The binder covers a mostly helical face of a CdiI immunity protein domain-containing protein from Mesorhizobium. Aromatic side chains lie among acidic ones on this surface, and a loop near the target's C-terminus borders it on one side.

The target sequence is: MTDAVEDTEEPISAILLNQRYRNHLIGYFSWVSSFQEQREYQATVPLVHVPHEAFNQWEDYASDRILDHYVEPVFSKDEQEALRAFRDVWNSASDDTPQRLPSLEELIGTESWERLRIAAEKALEVFMRRGPFDWDREEFPMH

The binder is a nanobody of 113 residues, and its starting sequence is: QVQLQESGGGLVQPGGSLRLSCAASGTTRNIFFKGWYRQAPGKERELVASILFFDEIIYAESVEGRFTISRDNVKNTLYLQMNSLKPEDTAMYYCRDYLYKSWGQGTQVTVSS

Structure prediction before any mutation:
Amino acid sequence: MTDAVEDTEEPISAILLNQRYRNHLIGYFSWVSSFQEQREYQATVPLVHVPHEAFNQWEDYASDRILDHYVEPVFSKDEQEALRAFRDVWNSASDDTPQRLPSLEELIGTESWERLRIAAEKALEVFMRRGPFDWDREEFPMH
Amino acid sequence: QVQLQESGGGLVQPGGSLRLSCAASGTTRNIFFKGWYRQAPGKERELVASILFFDEIIYAESVEGRFTISRDNVKNTLYLQMNSLKPEDTAMYYCRDYLYKSWGQGTQVTVSS
Repeated sequence: MTDAVEDTEEPISAILLNQRYRNHLIGYFSWVSSFQEQREYQATVPLVHVPHEAFNQWEDYASDRILDHYVEPVFSKDEQEALRAFRDVWNSASDDTPQRLPSLEELIGTESWERLRIAAEKALEVFMRRGPFDWDREEFPMH
Repeated sequence: QVQLQESGGGLVQPGGSLRLSCAASGTTRNIFFKGWYRQAPGKERELVASILFFDEIIYAESVEGRFTISRDNVKNTLYLQMNSLKPEDTAMYYCRDYLYKSWGQGTQVTVSS
């Protein structure tokens, strides 16, 4: 029997946390940039409203306050710029979309949804210049 | 060239269990795994389980509660634990990553009495 019970969780570093969120943002942009992947998601989980998820995930993980934490060295200046360019299109698409979100198939082909897809594609191209980082090892030692 | 190799398939009785593995090679970094697909004869490939962005996990309705997806970043390996297997689960199973969008040869799962 152990003589003590300890919380074995250790906080991950800000660097490693940012590496993981950066990888997740790559996945998000890949998904938003592809109507095929959006349809695949919708078909897999038919009770989920995929357009609502597209907006909610961005707001949860890349709101303006959160974006201020996505900084060098993990996020390059070009990558930080790409995040804000996508945010501007996301804001415009959110404002142009009816408050009761239509189905995914109703949105595919609309100007707003196409602008969102293209913006995600552009952001993905910037991030893929360096690609994803390691999930568990810091790639950016202290300066 | 990143390559994905599926393994762990086989013949199993209904109600049995299998654990599939997907190992990645050809890179020095951990793979950004998307998930598992399956293709039964005469049908299209379908997504079965995925670890999405921000660690959201989704399952096809037909496998929810029976299958569990997980990953081991140290081993650079994706897993699919399949419990309470049914004949309808018979298919070739494939893994995929977000980056390279290539398919391996897959691993056959056959569930028959």

Residues are numbered sequentially along each chain, without an antibody numbering scheme. Every structure and every verdict on binding here comes from computation, and none from measurement.

In the starting model, the binder's CDR2 lays F53 and F54 against the helices around target H24, Y28 and Q57. CDR1 and CDR3 reach the loop bearing target P132 and W135, while framework residues meet target E40 and T44. Each design makes one mutation in the reference, the best binder found up to that point, and is judged against it.

Bottom line on I58M: much poorer predicted binding. This CDR2 isoleucine rests against target Y41, T44 and V45. Methionine reaches the same residues, and binder K34 even picks up a salt bridge to target E37, so the contacts do not explain the loss. One possibility is that a stiff, branched side chain fits here better than a flexible one. The starting binder remains the reference.

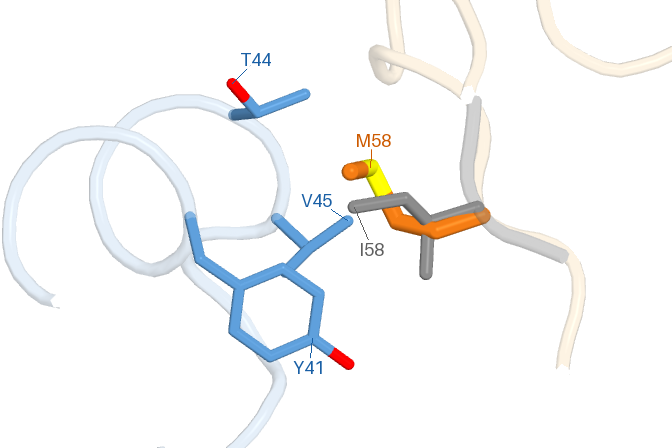
The I58M site, with the old side chain in gray, the new one in orange, and target Y41, T44 and V45 in blue. The close-ups each come from a single predicted structure, whose polar contacts are dashed; the description keeps to bonds found in a majority of the models.

For the F54H variant, binding to the target probably deteriorates sharply. The CDR2 phenylalanine nestles among target Y21, H24, L25, Y28 and Y61, and its backbone forms a hydrogen bond to H24. The variant cannot be placed reliably, so its contacts are unknown. Histidine keeps a flat ring but is smaller and more polar, which plausibly suits these largely aromatic surroundings less well. F54 stays.

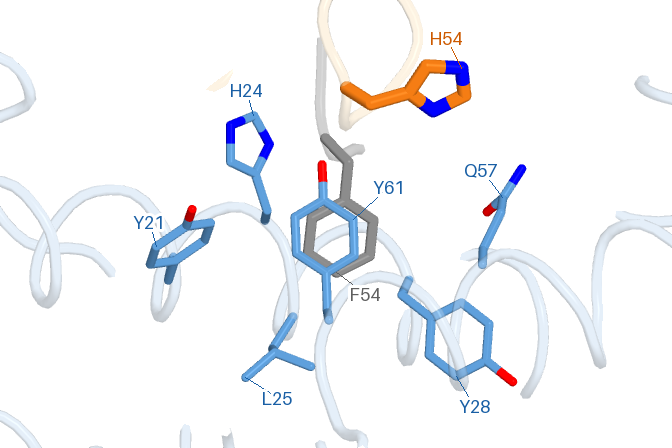
F54H shown with target Y21, H24, L25, Y28, Q57 and Y61.

The Y98F variant of the binder is predicted to gain affinity. Tyrosine at this CDR3 position only grazes target S30, whereas phenylalanine settles against target G27. A glycine leaves the surface of its helix open to close approach, and removing the hydroxyl may let the ring lie there without burying a polar group. This design becomes the reference.

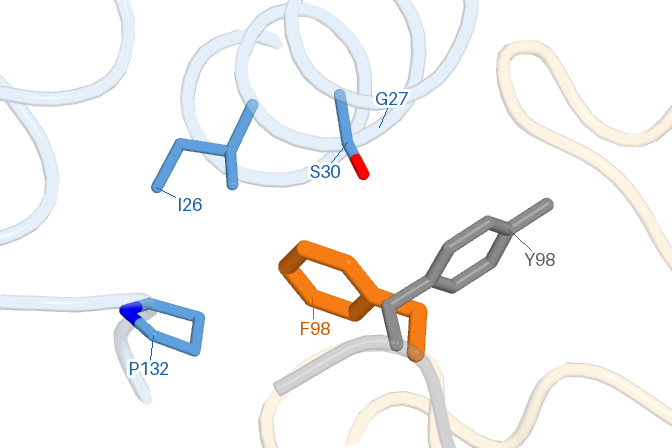
Y98F shown with target I26, G27, S30 and P132.

Bottom line on D55R: a large drop in predicted binding. The CDR2 aspartate hardly reaches target H24, yet with arginine in its place the model finds no dependable binding arrangement. So slight a contact cannot account for the result. The small aspartate may help shape the turn that presents binder F53 and F54, a job a long arginine could do poorly. The mutation is dropped.

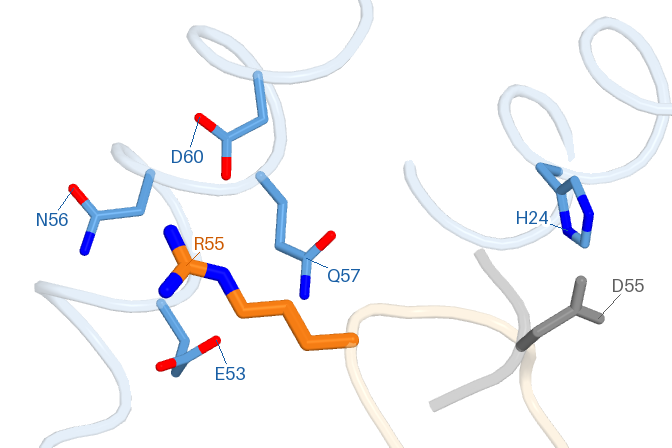
D55R laid onto the reference pose, with target H24, E53, N56, Q57 and D60.

For the F54R variant, binding is expected to weaken greatly. In the reference, the phenylalanine contacts target Y21, H24, L25, Y28, Q57 and Y61. Arginine instead forms salt bridges to target E53 and D60, lies along Q57, D60 and Y61, and moves its backbone hydrogen bond from H24 to Y61. Nearby contacts rearrange too: binder F53 leaves target H24 and takes over from binder L52 at target Y41. The new charge pairs apparently cannot repay the loss of the ring's nonpolar packing, and the reference stands.

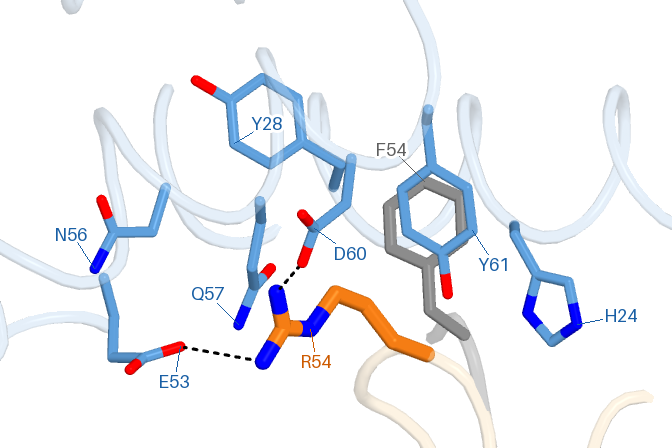
F54R shown with target H24, Y28, E53, N56, Q57, D60 and Y61.

The L52Q variant keeps about the same predicted affinity. Leucine at this CDR2 position leans on target Y41, and glutamine does likewise. The contact seems to need only a side chain of moderate size against the ring, and it tolerates a polar tip. With no clear gain, L52 is retained.

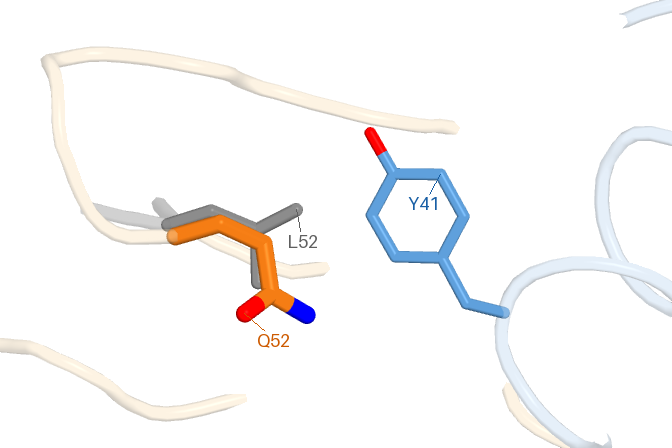
L52Q shown with target Y41.

Bottom line on F53N: far weaker binding in the prediction. This CDR2 phenylalanine spans target H24, G27, Y28, W31 and Q57. Asparagine still touches H24, G27 and Y28 and forms hydrogen bonds to W31 and Q57, while binder R29 loses its hold on target F133. The partners at position 53 are thus unchanged, but a small amide buries much less nonpolar surface than a ring, and its hydrogen bonds probably just replace those it would make with water. F53 is kept.

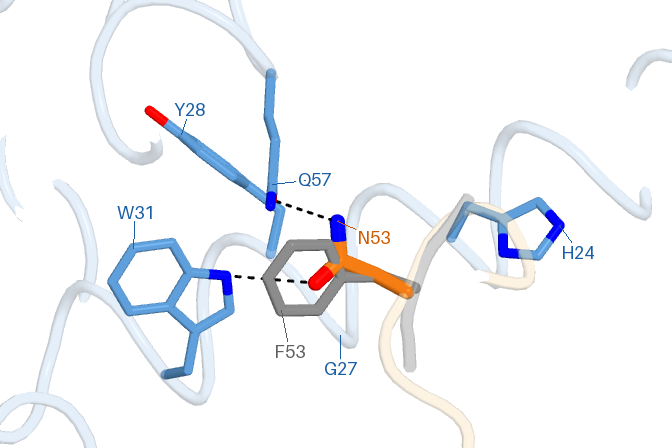
F53N shown with target H24, G27, Y28, W31 and Q57.

For the F54H variant, now made in the reference carrying F98, predicted binding again falls steeply. This time the model places the binder in a shifted position. Histidine abandons the site around target H24, Y28 and Y61 and rests on target W135. Binder N30 and I31 gain contacts along the target loop from F133 to W135, but binder F53 loses target Y28 and W31, and binder L52 loses target Y41. The shift suggests that F54 helps fix the orientation of the whole nanobody, and the mutation is set aside.

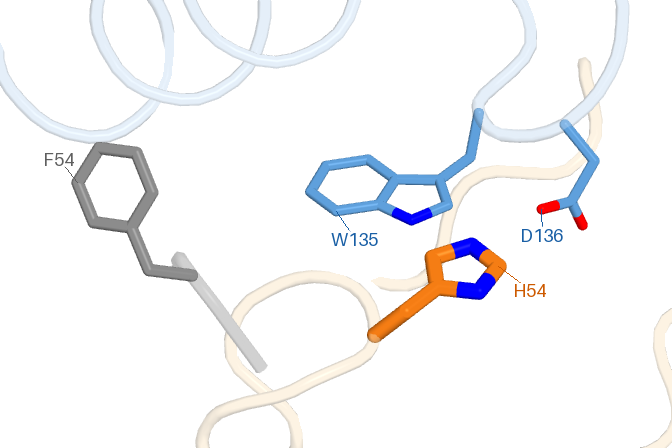
F54H with the earlier binder laid onto the new pose, shown with target W135 and D136.

The K101I variant is predicted to lose a great deal of affinity. In the reference, this CDR3 lysine forms a hydrogen bond to target S30 and a salt bridge to target E37. Isoleucine can make neither and finds no lasting contact of its own. The site appears to call for a long side chain that brings a positive charge to the acidic surface, so K101 stays.

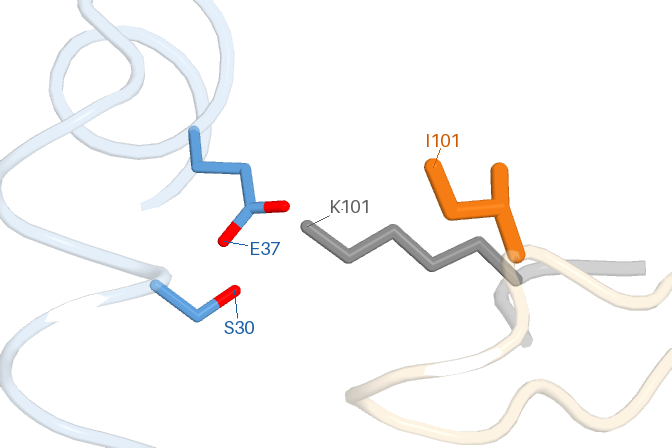
K101I shown with target S30 and E37.

Bottom line on E56K: improved predicted binding. The CDR2 glutamate forms hydrogen bonds to target Y41 and Q57, but it also sits close to the like charge of target E53. Lysine gives up those bonds and only brushes all three residues in this model. The gain most likely comes from replacing repulsion with a complementary charge, which can act without tight contact. K56 joins F98 in the new reference.

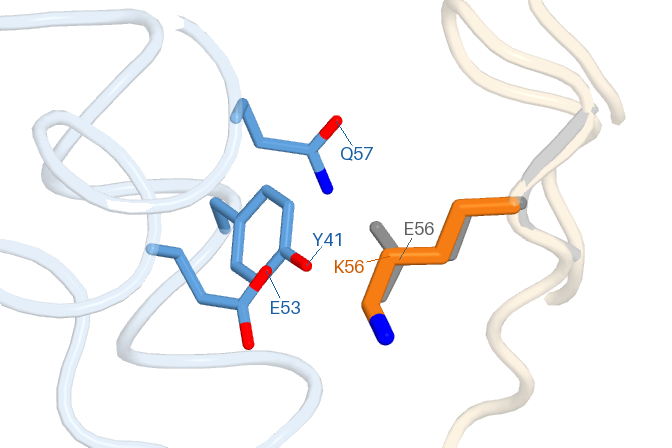
E56K shown with target Y41, E53 and Q57.

For the F32D variant, binding probably deteriorates severely. This CDR1 phenylalanine contacts target N23, G27 and W135 in the starting model, although it has no consistent partner in the current reference. Aspartate just skims target W135. Binder R29, N30 and Y100 gain contacts, while binder Y37, L52 and F53 lose their packing against target E40, Y41 and Y28, respectively. These scattered changes hint that the ring supports the seating of the binder, and an added negative charge may also be unwelcome on an acidic target. The reference is unchanged.

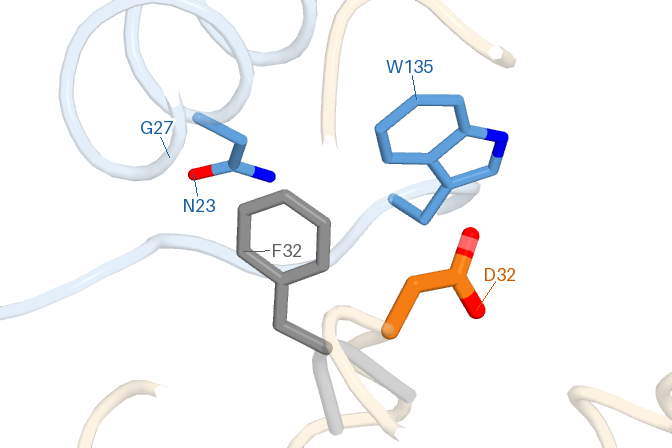
F32D shown with target N23, G27 and W135.

The T28S variant holds roughly level in predicted affinity. The CDR1 threonine lies at the rim, in glancing contact with target D134, and serine is just as lightly engaged with target D134 and R137. Binder R29 gains a hydrogen bond to the backbone of target R130, and binder Y100 meets target M128, without evident benefit. The threonine's methyl group seems to matter little, and T28 is left in place.

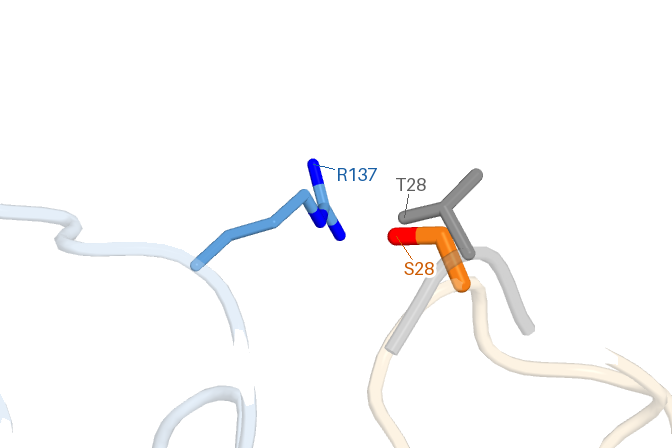
T28S shown with target R137.

Bottom line on K34M: stronger binding is predicted. This CDR1 lysine pairs with target E40 in the starting model, but it has no persistent target contact in the reference, and neither does methionine. The changes appear elsewhere, as binder F32 meets target N23 and binder Y100 meets target M128. The latter contact also arises in designs that do not improve, so the cause is uncertain. Exchanging a poorly paired charge for a nonpolar chain of similar length may help the loops settle. M34 is carried forward with F98 and K56.

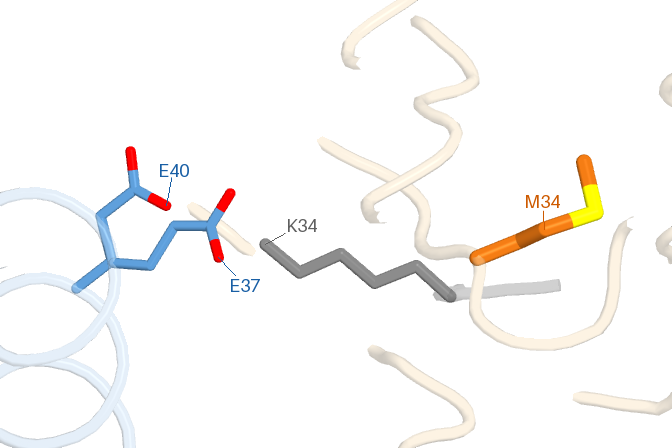
K34M shown with target E37 and E40.

For the F54V variant, binding to the target probably weakens. The reference phenylalanine lies against target H24, L25, Y28, Q57 and Y61. Valine reaches only H24 and lacks the backbone hydrogen bond to it. Binder F33 also loses target H24, although binder F32 and F98 gain contacts with target P132 and S30, respectively. Valine is nonpolar but seems too short to fill the site, and it is not adopted.

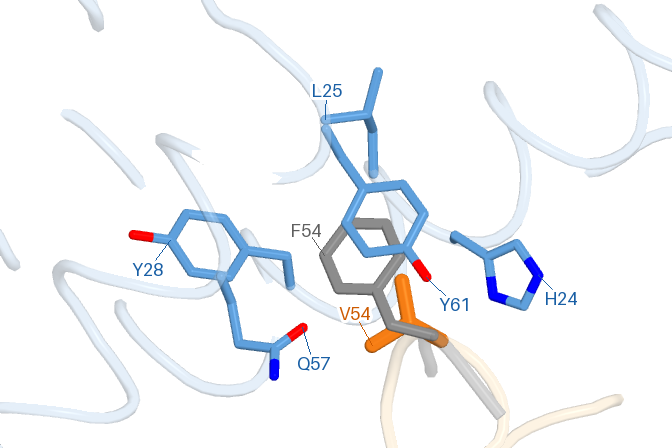
F54V shown with target H24, L25, Y28, Q57 and Y61.

The F54L variant is expected to lose affinity. Leucine preserves the backbone hydrogen bond to target H24 and the packing against H24, Q57 and Y61, but misses target L25 and Y28. As with valine, binder F33 parts from target H24 and binder F98 bonds through its backbone to target S30. The aliphatic replacements cost less than the polar ones, albeit against different references, which suggests that the site rewards both nonpolar character and the breadth of a phenyl ring. F54 remains.

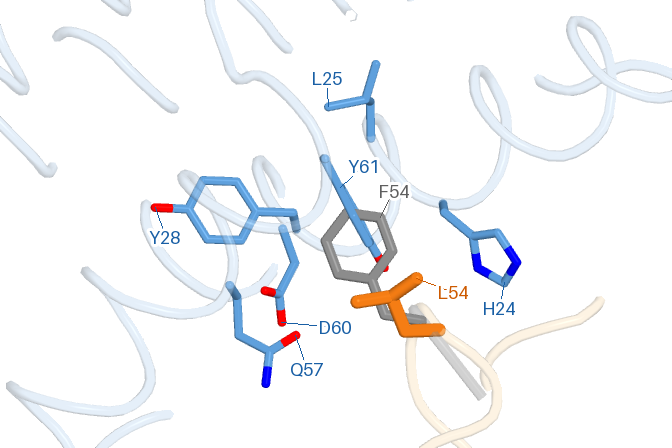
F54L shown with target H24, L25, Y28, Q57, D60 and Y61.

Bottom line on D55T: much weaker predicted binding. The aspartate again has only a marginal contact with target H24, and the threonine variant yields no trustworthy placement. Threonine is small and neutral, so the bulk and positive charge of arginine cannot be the whole story at this position. Its branching next to the backbone may disfavor the conformation of the CDR2 turn. The reference keeps D55.

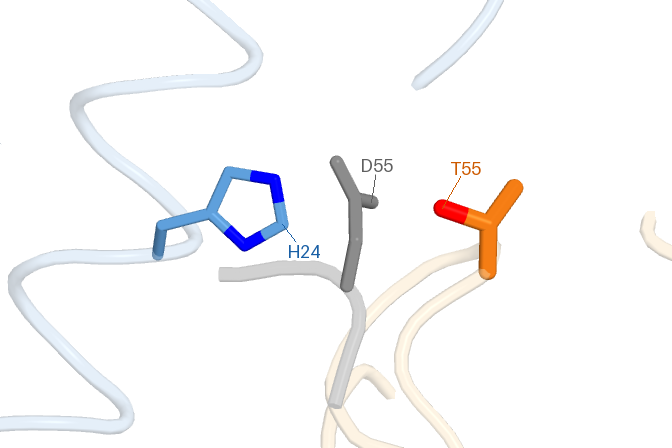
D55T laid onto the reference pose, with target H24.

For the F98K variant, predicted binding persists essentially unchanged. In this reference the phenylalanine is only loosely in touch with target S30 and E37. Lysine forms salt bridges to target E37 and E40, and binder L47 gains a contact with E40, but binder K101 loses its own bridge to E37. The two lysines may compete for one acidic partner, making the exchange roughly even. F98 is retained.

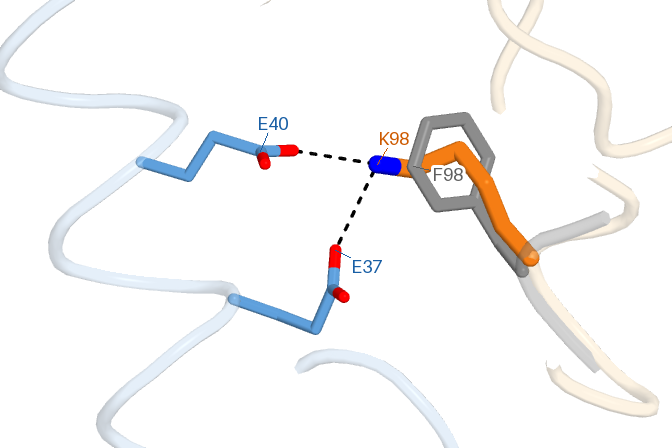
F98K shown with target E37 and E40.

The D55N variant is predicted to keep its affinity. Asparagine grazes target H24 just as aspartate does, so the negative charge appears dispensable. These two residues share a shape, and both readily adopt backbone conformations found in tight turns. That would explain why asparagine is tolerated where arginine and threonine are not, though the contacts cannot confirm it. The reference stays as it is.

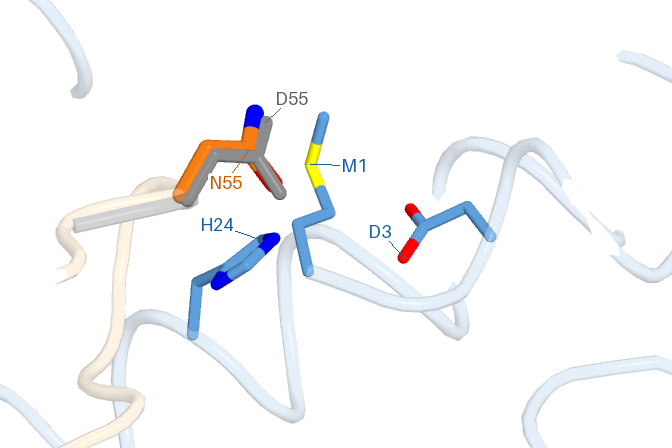
D55N shown with target M1, D3 and H24.

The best design overall combines K34M, E56K and Y98F. It is predicted to bind far better than the starting nanobody, and its interface is modelled with confidence. In that final model, binder K56 forms a salt bridge to target E53.

Its sequence is: QVQLQESGGGLVQPGGSLRLSCAASGTTRNIFFMGWYRQAPGKERELVASILFFDKIIYAESVEGRFTISRDNVKNTLYLQMNSLKPEDTAMYYCRDFLYKSWGQGTQVTVSS

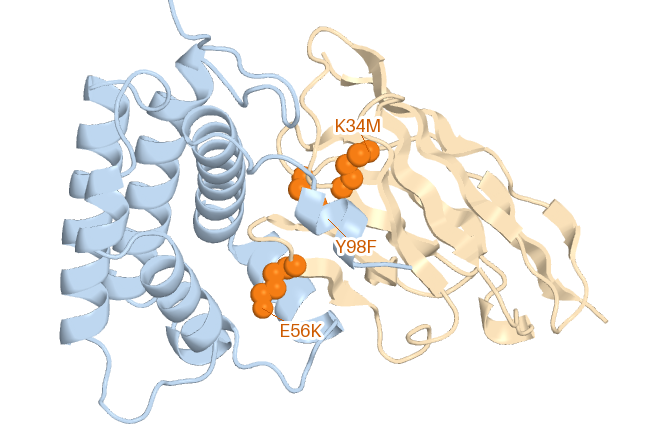
The whole final complex, with the target in pale blue, the binder in pale orange, and side chains that differ from the start as orange spheres.

The predictions favor a binder anchored by phenylalanines at positions 53 and 54, the first against target G27, Y28 and W31 and the second among target H24, L25, Y28 and Y61. Smaller or more polar replacements fare worse, even when they add hydrogen bonds or salt bridges. The binder's F32, near target N23 and W135, and its I58, on target Y41 and T44, are also best kept. Binder F33, L99 and Y100 extend the modelled nonpolar contact toward target W135 and M128, though they are untested by mutation.

Around this core, the predictions favor lysine at binder positions 56 and 101, facing target E53 and E37. They prefer methionine to lysine at binder position 34, and phenylalanine to tyrosine at 98, where lysine does about as well as phenylalanine. Binder position 55 accepts aspartate or asparagine, while 28 and 52 tolerate the modest changes tried. The things to avoid are an acidic side chain at binder position 32 or 56, arginine or threonine at 55, the loss of the lysine at 101, and any trade of the CDR2 rings for polar contacts.